# Fitting a nanobody to a helical face of YjjG

The surface this nanobody covers on the bacterial pyrimidine 5'-nucleotidase YjjG is made of two helical stretches and their adjoining loops. It offers exposed backbone, a hydrophobic patch and charges of both signs. Every structure and binding effect described here is predicted, and none is measured.

Target sequence: MTRAILFDFGGTLDADGLHWSDRFARAYRQAGRPVEADRFWAAFVAAERALANRDLRGQSLRTLLELQVRLQMEALGWLGPPGELMSGEGPATLADALCQTVVDFCYEAAAACLRRNRSVLAELRARSYRLGIVANFSGNLGDVCQEFGLMDFLDVIVDSTVEGVAKPDPRIFQRALDRLGLPPSACWFVGDSLEKDIVPAHRLGLRTVWIVPAEKGPAAHPAADVVIHRLPDVLTVVPR

Starting nanobody: EVQLVESGGGLVQAGGSLRLSCVASGINSRLLFMAWYRQPPGNERDWVATIERGSTEYADSVKGRFTVSRDNAKNTLYLQMNSLEPEDTATYYCWDLLRRIWGQGTLVTVSS

In silico complex, binder last:
């Protein structure tokens, strides 16, 4: 019997349930420039809105992170007017140094998580699961998966920018199912967002695995068939 | 080659004071953004204080007890630590953001 597991990427494969706004906030603190939580959230949301119309096909994870951080710093008022930003290869500025420091922290954290979770994908593949990713992303999801050696494990990759439709719209999930040639009842969805992942996948009839870090305390929701705390825990949840 | 060397660590009783120094060598320009971090035994390195141009910022756990300063003529960053508590026990590192370099660290042990 053919069966599949679909994963969210951001906050799931790359972060084991840690939200990216929290990862960025930690990075700014560790770069020596902490930001108050509400102010940072506003900057994060503004940056993500500015990113939404960008298409980064062919670009690395580092390139995406650099853009995200520069948009956050712009929203925080740390870059100055756009027409007055440094344009050349002059000496490293404090803004450049901060950006690269924040990006380094975020990249290293995501890379470590992806490399660790690659082993989970390999084990699920050895159990004869077909695997896919459904993510709200910037057009470069396939490029990032290639960068981290995940492509050989994946049967389908659905990037919202490539598809022109985003979670929680059920159409993006249905595209993954159609490409797999599988009914929702044959598929699991693993994600960290109730709103974007778990509720819409449950509504379509997929079995749902909600990843919530243990430090957030007990978690439950009617749309979440199972709750796990780290991505490797999925190996104890899905049938062999 | 640019290097940062911390000094001034040691054993001190709770309630005591220490002053840490971080000397920058191989730098031909002013120290613009400097910070202190600490790594308690068995824990991650964590931010303590920043001095950026004329501004200072402190972690909540050290506000009112620690003071960061610098002497650009001597290329030296200081951390004055007062009212030390056992929880302040850590290896203290200085950081130059512009150059993205760390010092080697200096151990502070606060005995109860």

Numbering runs sequentially along each chain and follows no antibody scheme. At the start, the binder's framework residues Tyr37, Arg45, Asp46 and Trp47 meet the target between Arg29 and Pro34, while its CDR loops reach target Arg33 and the stretch from Thr93 to Asp104. Each trial mutates the incumbent, the best design so far, and is compared with it.

## Polar contacts of CDR2 and CDR3

Trial 1 changes binder arginine 100 to proline, which is predicted to be highly unfavorable. In CDR3, the arginine lies against target Ala97 and Gln100 and forms a salt bridge with target Asp104. The variant has no reliable docked position. Proline removes the charge and constrains the backbone, and either effect could be responsible.

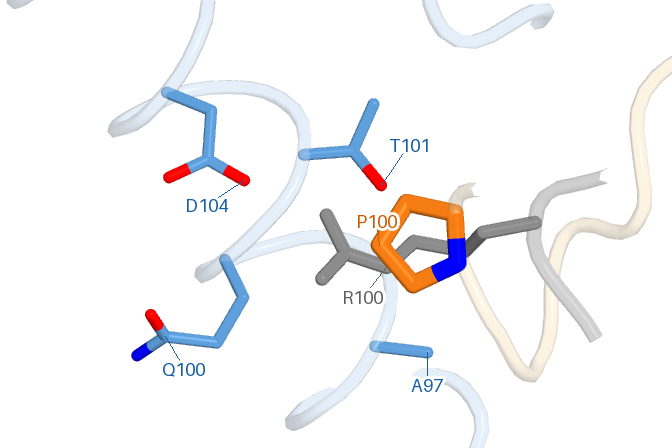
Binder arginine 100 to proline near target Ala97, Gln100 and Asp104, with the old side chain gray, the new one orange and target residues blue. Throughout, dashed lines are the polar contacts of just the one model drawn; only those that persist from model to model count as bonds in the text.

Trial 2 pairs binder serine 29 to aspartate with glutamate 57 to asparagine, and predicted affinity drops sharply. Neither original residue, in CDR1 and CDR2 respectively, touches the target consistently. The contacts do not explain why the binder's placement becomes uncertain.

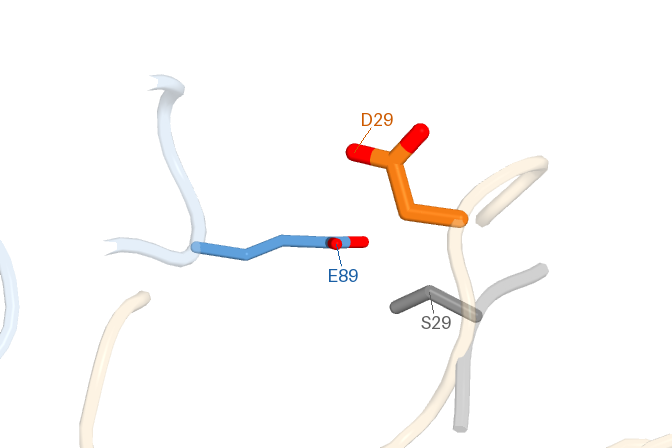
Binder serine 29 to aspartate, with target Glu89.

In trial 3, carrying binder threonine 50 to serine, glutamate 52 to glutamine and leucine 98 to isoleucine, the modelled complex appears far less stable. In the incumbent, Thr50 hydrogen-bonds to the backbone of target Gly32, Glu52 pairs with target Arg33, and Leu98 rests on target Thr93 and Leu94. These conservative swaps still remove a charge and reshape two side chains, and no clear binding mode remains.

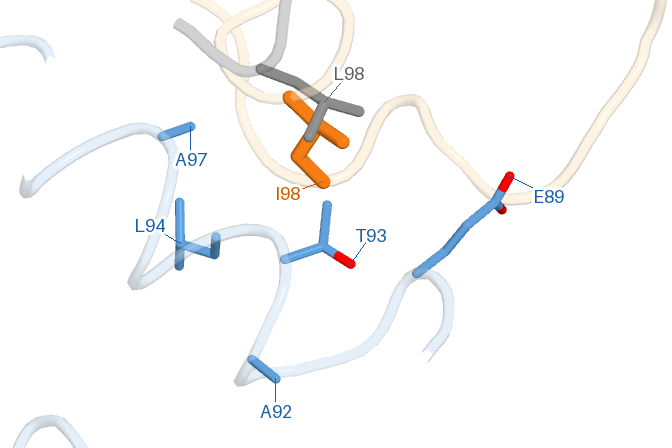
Binder leucine 98 to isoleucine beside target Thr93 and Leu94.

Trial 4 combines binder glutamate 52 to glutamine with arginine 100 to threonine: strongly unfavorable in the prediction. Neutral side chains cannot keep the salt bridges to target Arg33 and Asp104. That plausibly explains the uncertain docking, although the two losses cannot be separated.

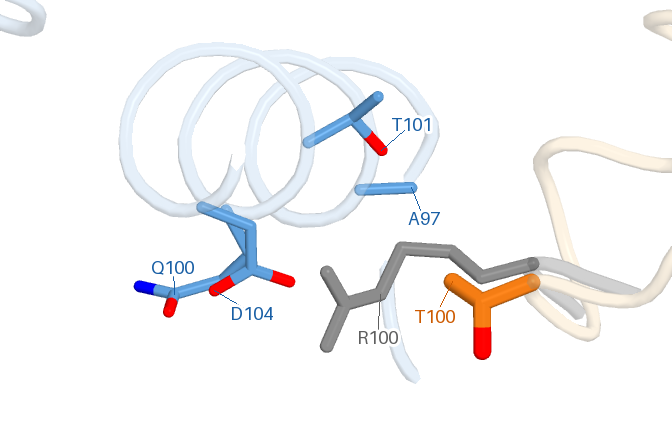
Binder arginine 100 to threonine, overlaid on the incumbent's pose near target Gln100 and Asp104.

## The target's Gly32 loop and hydrophobic patch

Trial 5 changes binder phenylalanine 33 to glutamate, threonine 50 to serine and leucine 97 to histidine, greatly weakening predicted affinity. Phe33, in CDR1, covers target Gly32, Arg33 and Leu94, while Leu97, in CDR3, meets target Ala97 and Leu98. The variant finds no dependable fit. Burying a carboxylate in place of an aromatic ring could be costly, but it is only one of the changes.

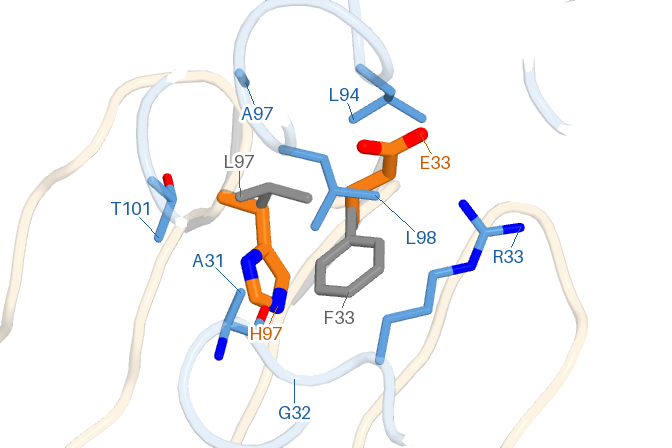
Binder leucine 97 to histidine and phenylalanine 33 to glutamate, overlaid on the incumbent's pose near target Gly32, Leu94 and Leu98.

With binder threonine 50 to leucine and leucine 97 to methionine, the computed complex in trial 6 looks much less stable. Methionine stays hydrophobic, but leucine at position 50 has no hydroxyl to offer the backbone of target Gly32. The docking is too uncertain to show which matters.

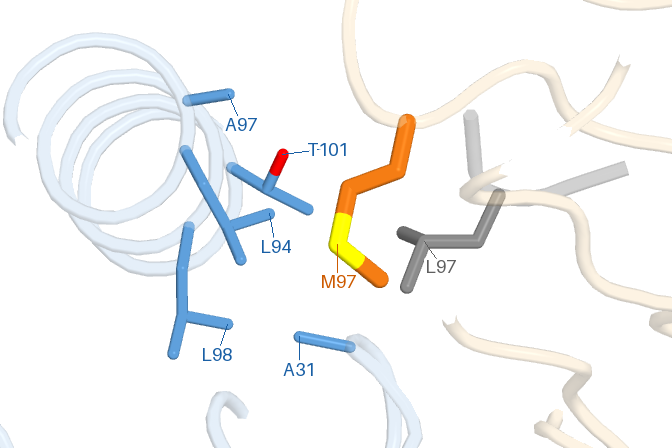
Binder leucine 97 to methionine near target Ala97 and Leu98.

Trial 7 brings binder alanine 59 to tyrosine, tryptophan 95 to tyrosine and leucine 98 to phenylalanine, a set predicted to be very unfavorable. Ala59 only grazes target Arg29, and Trp95 brushes target Ala31 and Thr101. Added bulk at binder position 59 or 98 may crowd the interface, but no trustworthy arrangement emerges to confirm it.

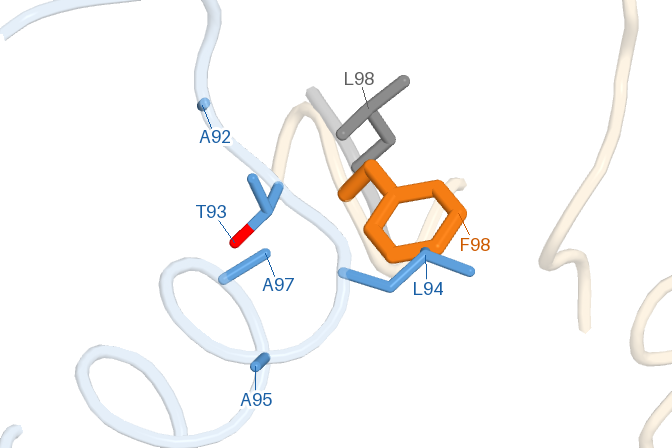
Binder leucine 98 to phenylalanine, overlaid on the incumbent's pose beside target Thr93 and Leu94.

In trial 8, binder phenylalanine 33 to tyrosine, glutamate 52 to glycine and leucine 98 to tryptophan are expected to weaken affinity severely. Both side chains flanking target Leu94 grow, and the partner of target Arg33 disappears. Any of these could leave the binder without a defined position.

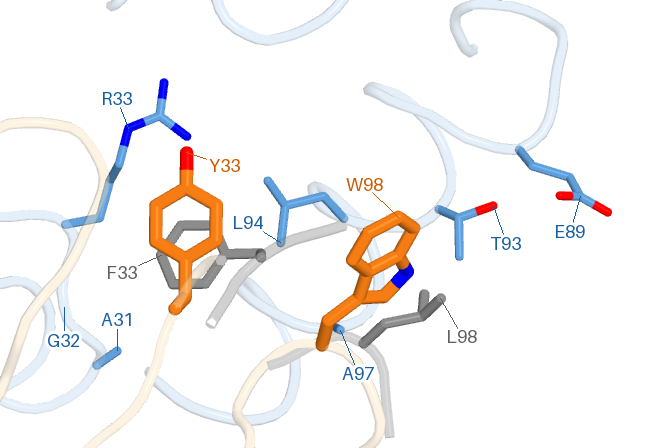
Binder leucine 98 to tryptophan and phenylalanine 33 to tyrosine around target Arg33, Thr93 and Leu94.

Carrying only binder threonine 50 to glycine, the modelled complex in trial 9 appears far less stable and has no settled orientation. Glycine gives up the side-chain hydrogen bond to target Gly32 and loosens the binder's backbone. This isolated mutation suggests that Thr50 supports the starting fit.

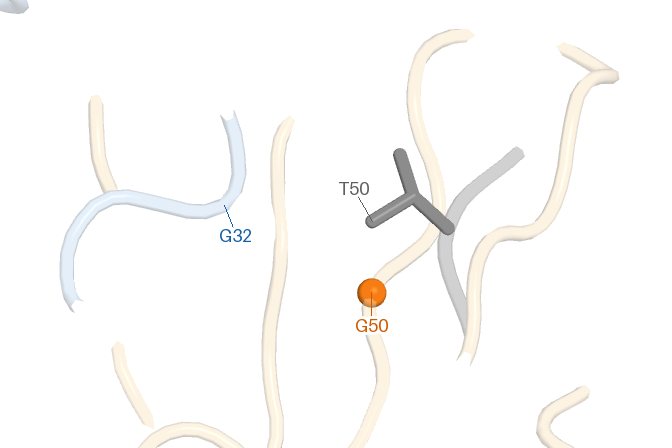
Binder threonine 50 to glycine opposite target Gly32.

## CDR1 and the residues around target Leu94

Trial 10 joins binder serine 29 to aspartate with leucine 32 to isoleucine: favorable in the prediction. Asp29, like the serine, makes no lasting contact. Leu32 only skims target Leu94, whereas Ile32 settles against target Glu89. The branched side chain may fit this edge better, though neither mutation is tested alone. Both enter the incumbent.

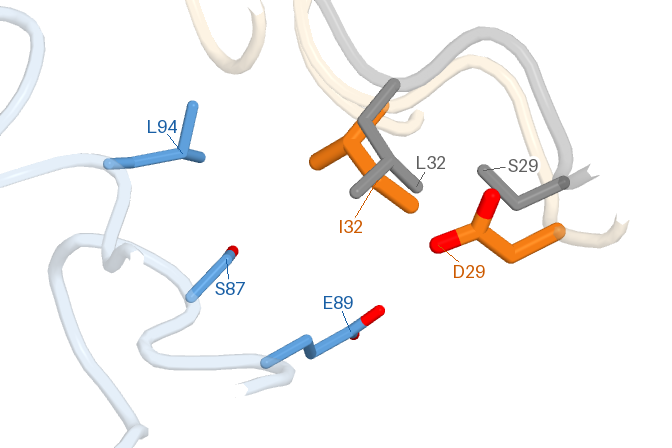
Binder leucine 32 to isoleucine and serine 29 to aspartate near target Glu89 and Leu94.

Trial 11 changes binder leucine 97 to glycine and leucine 98 to tyrosine, and predicted affinity falls steeply. The incumbent's Leu97 now touches target Leu94, Ala97 and Leu98, and its own Leu98 still meets target Thr93 and Leu94. One side chain vanishes while its neighbor grows, and the unresolved docking singles out neither.

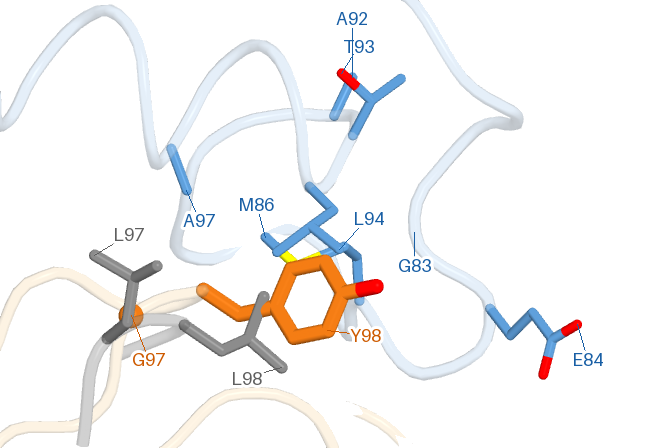
Binder leucine 98 to tyrosine and leucine 97 to glycine near target Thr93, Leu94 and Ala97.

With binder phenylalanine 33 to tyrosine, leucine 97 to serine and leucine 98 to phenylalanine, the computed complex in trial 12 appears much less stable. All three original residues touch target Leu94, and the variant cannot be placed reliably. An aromatic ring at binder position 98 again accompanies a loss, hinting at limited room.

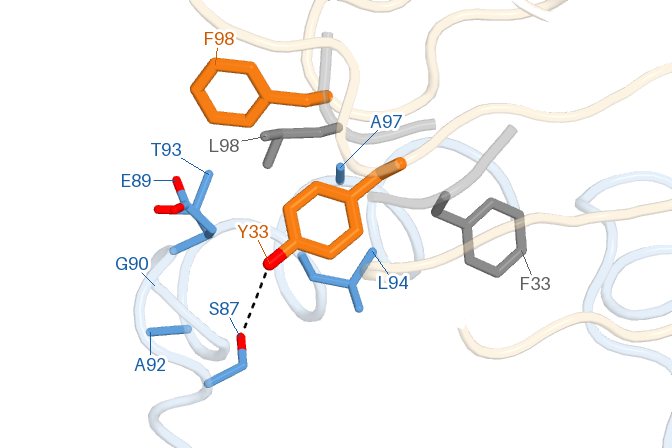
Binder phenylalanine 33 to tyrosine and leucine 98 to phenylalanine near target Thr93 and Leu94.

Trial 13 combines binder phenylalanine 33 to leucine, arginine 53 to leucine and leucine 97 to isoleucine, with a strongly unfavorable prediction and no definite binding mode. Arg53 has no regular target partner. Positions 33 and 97 remain hydrophobic, so their shape may matter, though an indirect effect from position 53 is possible.

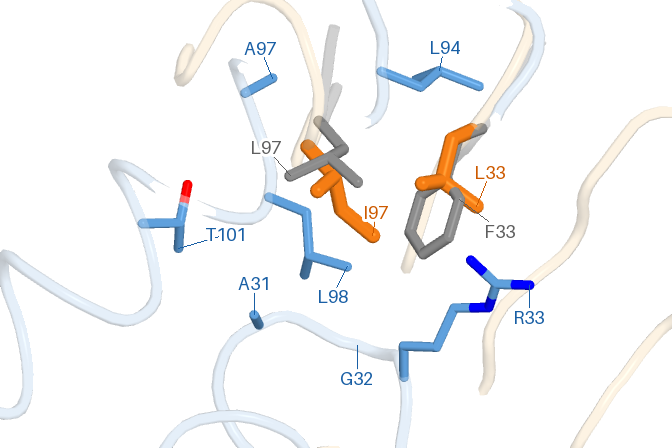
Binder leucine 97 to isoleucine and phenylalanine 33 to leucine, overlaid on the incumbent's pose near target Leu94, Ala97 and Leu98.

## The rim formed by CDR1 and CDR2

In trial 14, binder arginine 30 to glutamate, serine 55 to arginine and glutamate 57 to asparagine improve predicted affinity, and all are carried forward. None of the old residues has a persistent contact, nor does Glu30. Asn57 now rests on target Pro34, which may help, while Arg55 approaches target Arg33 despite their like charges. The incumbent now contains both mutations from trial 2, so their effect seems to depend on the surrounding sequence.

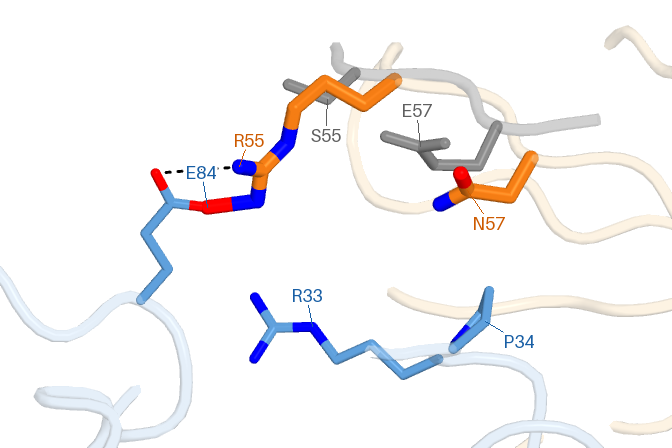
Binder serine 55 to arginine and glutamate 57 to asparagine near target Arg33 and Pro34.

Carrying binder isoleucine 32 to glutamate, the modelled complex in trial 15 appears far less stable. By this stage Ile32 lies against target Leu94, and glutamate keeps no stable contact, probably because a charged group suits that nonpolar surface poorly. Binder Arg100 also moves near the like-charged target Arg62.

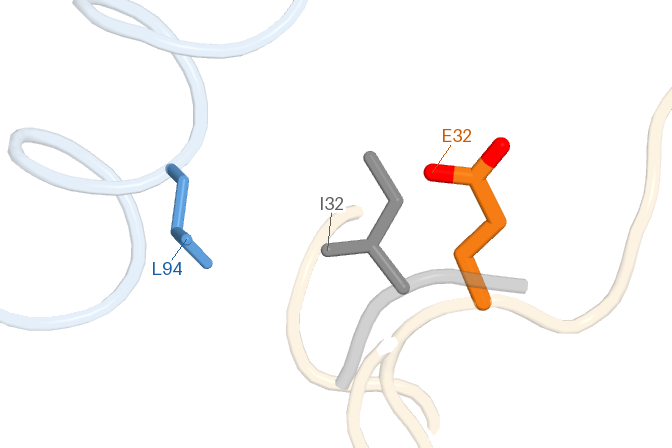
Binder isoleucine 32 to glutamate beside target Leu94.

## CDR3 against the target helix

Trial 16 changes binder leucine 97 to glycine alone: predicted to be favorable, and the variant becomes the incumbent. The leucine sat on target Ala97 and Leu98, whereas glycine only brushes target Ala97 and Thr101, and the binder shifts. Its Phe33 leaves target Gly32 and Arg33 to cover target Ala97 and Leu98. Its Tyr37 trades packing on target Gln30 for target Phe105.

Removing the side chain apparently frees the patch for the aromatic ring. The loss in trial 11 may therefore reflect the accompanying tyrosine or the earlier sequence background.

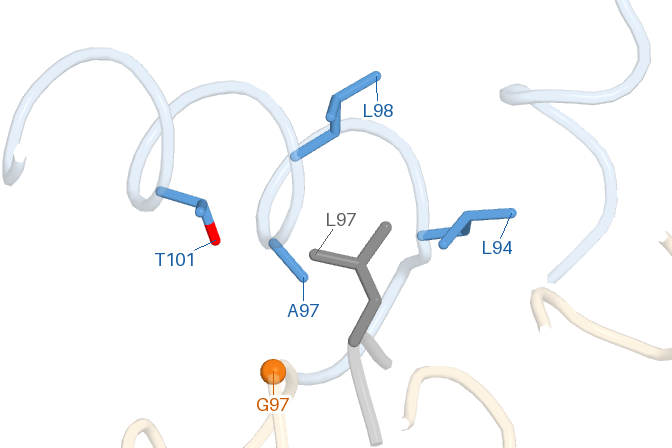
Binder leucine 97 to glycine facing target Ala97, Leu98 and Thr101.

Trial 17 pairs binder phenylalanine 33 to leucine with leucine 98 to valine, sharply weakening predicted affinity. Phe33 now spans target Leu94, Ala97 and Leu98, while binder Leu98 touches target Ala92. The smaller side chains may underfill these sites, and the docking again becomes uncertain.

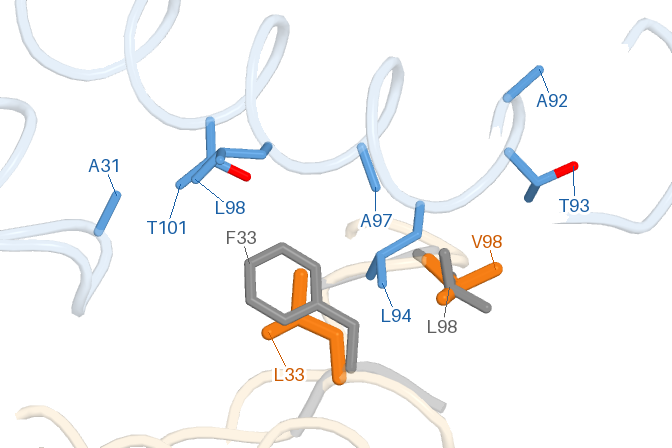
Binder phenylalanine 33 to leucine and leucine 98 to valine near target Ala92, Leu94 and Leu98.

## What this surface asks of a binder

The best design comes from trial 16. It has a confidently modelled interface and is predicted to bind far better than the start. Its new residues are Asp29, Glu30, Ile32, Arg55, Asn57 and Gly97.

Final nanobody: EVQLVESGGGLVQAGGSLRLSCVASGINDELIFMAWYRQPPGNERDWVATIERGRTNYADSVKGRFTVSRDNAKNTLYLQMNSLEPEDTATYYCWDGLRRIWGQGTLVTVSS

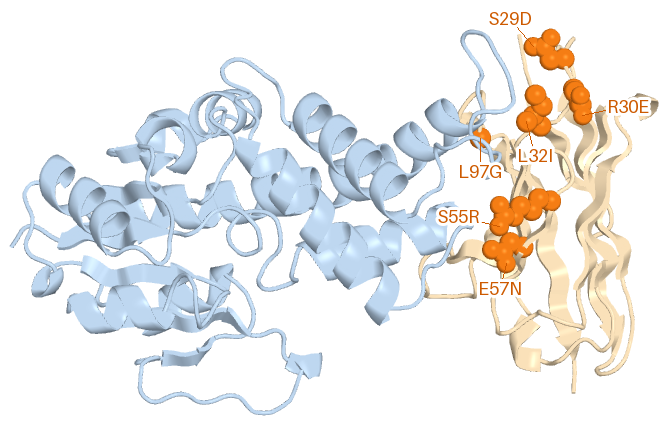
The final complex, with the target pale blue, the binder pale orange and side chains that differ from the start as orange spheres.

The predictions favor phenylalanine at binder position 33, covering target Leu94, Ala97 and Leu98, with glycine at binder position 97 leaving it room. Nearby, they favor isoleucine over glutamate at binder position 32 and the retained leucine at binder position 98.

Around this patch, the favored design pairs binder Asp46 with target Arg29, binder Glu52 with target Arg33, and binder Arg100 with target Asp104. Binder Tyr37 and Asn57 hydrogen-bond to the backbone of target Gln30 and Gly32, respectively. Binder Trp47 lies across that loop, and binder Trp95 rests on target Thr101. Some like-charge proximity is tolerated, with binder Arg55 near target Arg33 and binder Arg100 near target Arg62.

The clearest mutations to avoid, each predicted to be costly alone, are glutamate at binder position 32, proline at 100 and, at least in the starting pose, glycine at 50. Every replacement of binder Phe33, Glu52 or Leu98 also fares badly in the predictions, but always alongside other mutations, so the case for keeping each is less certain.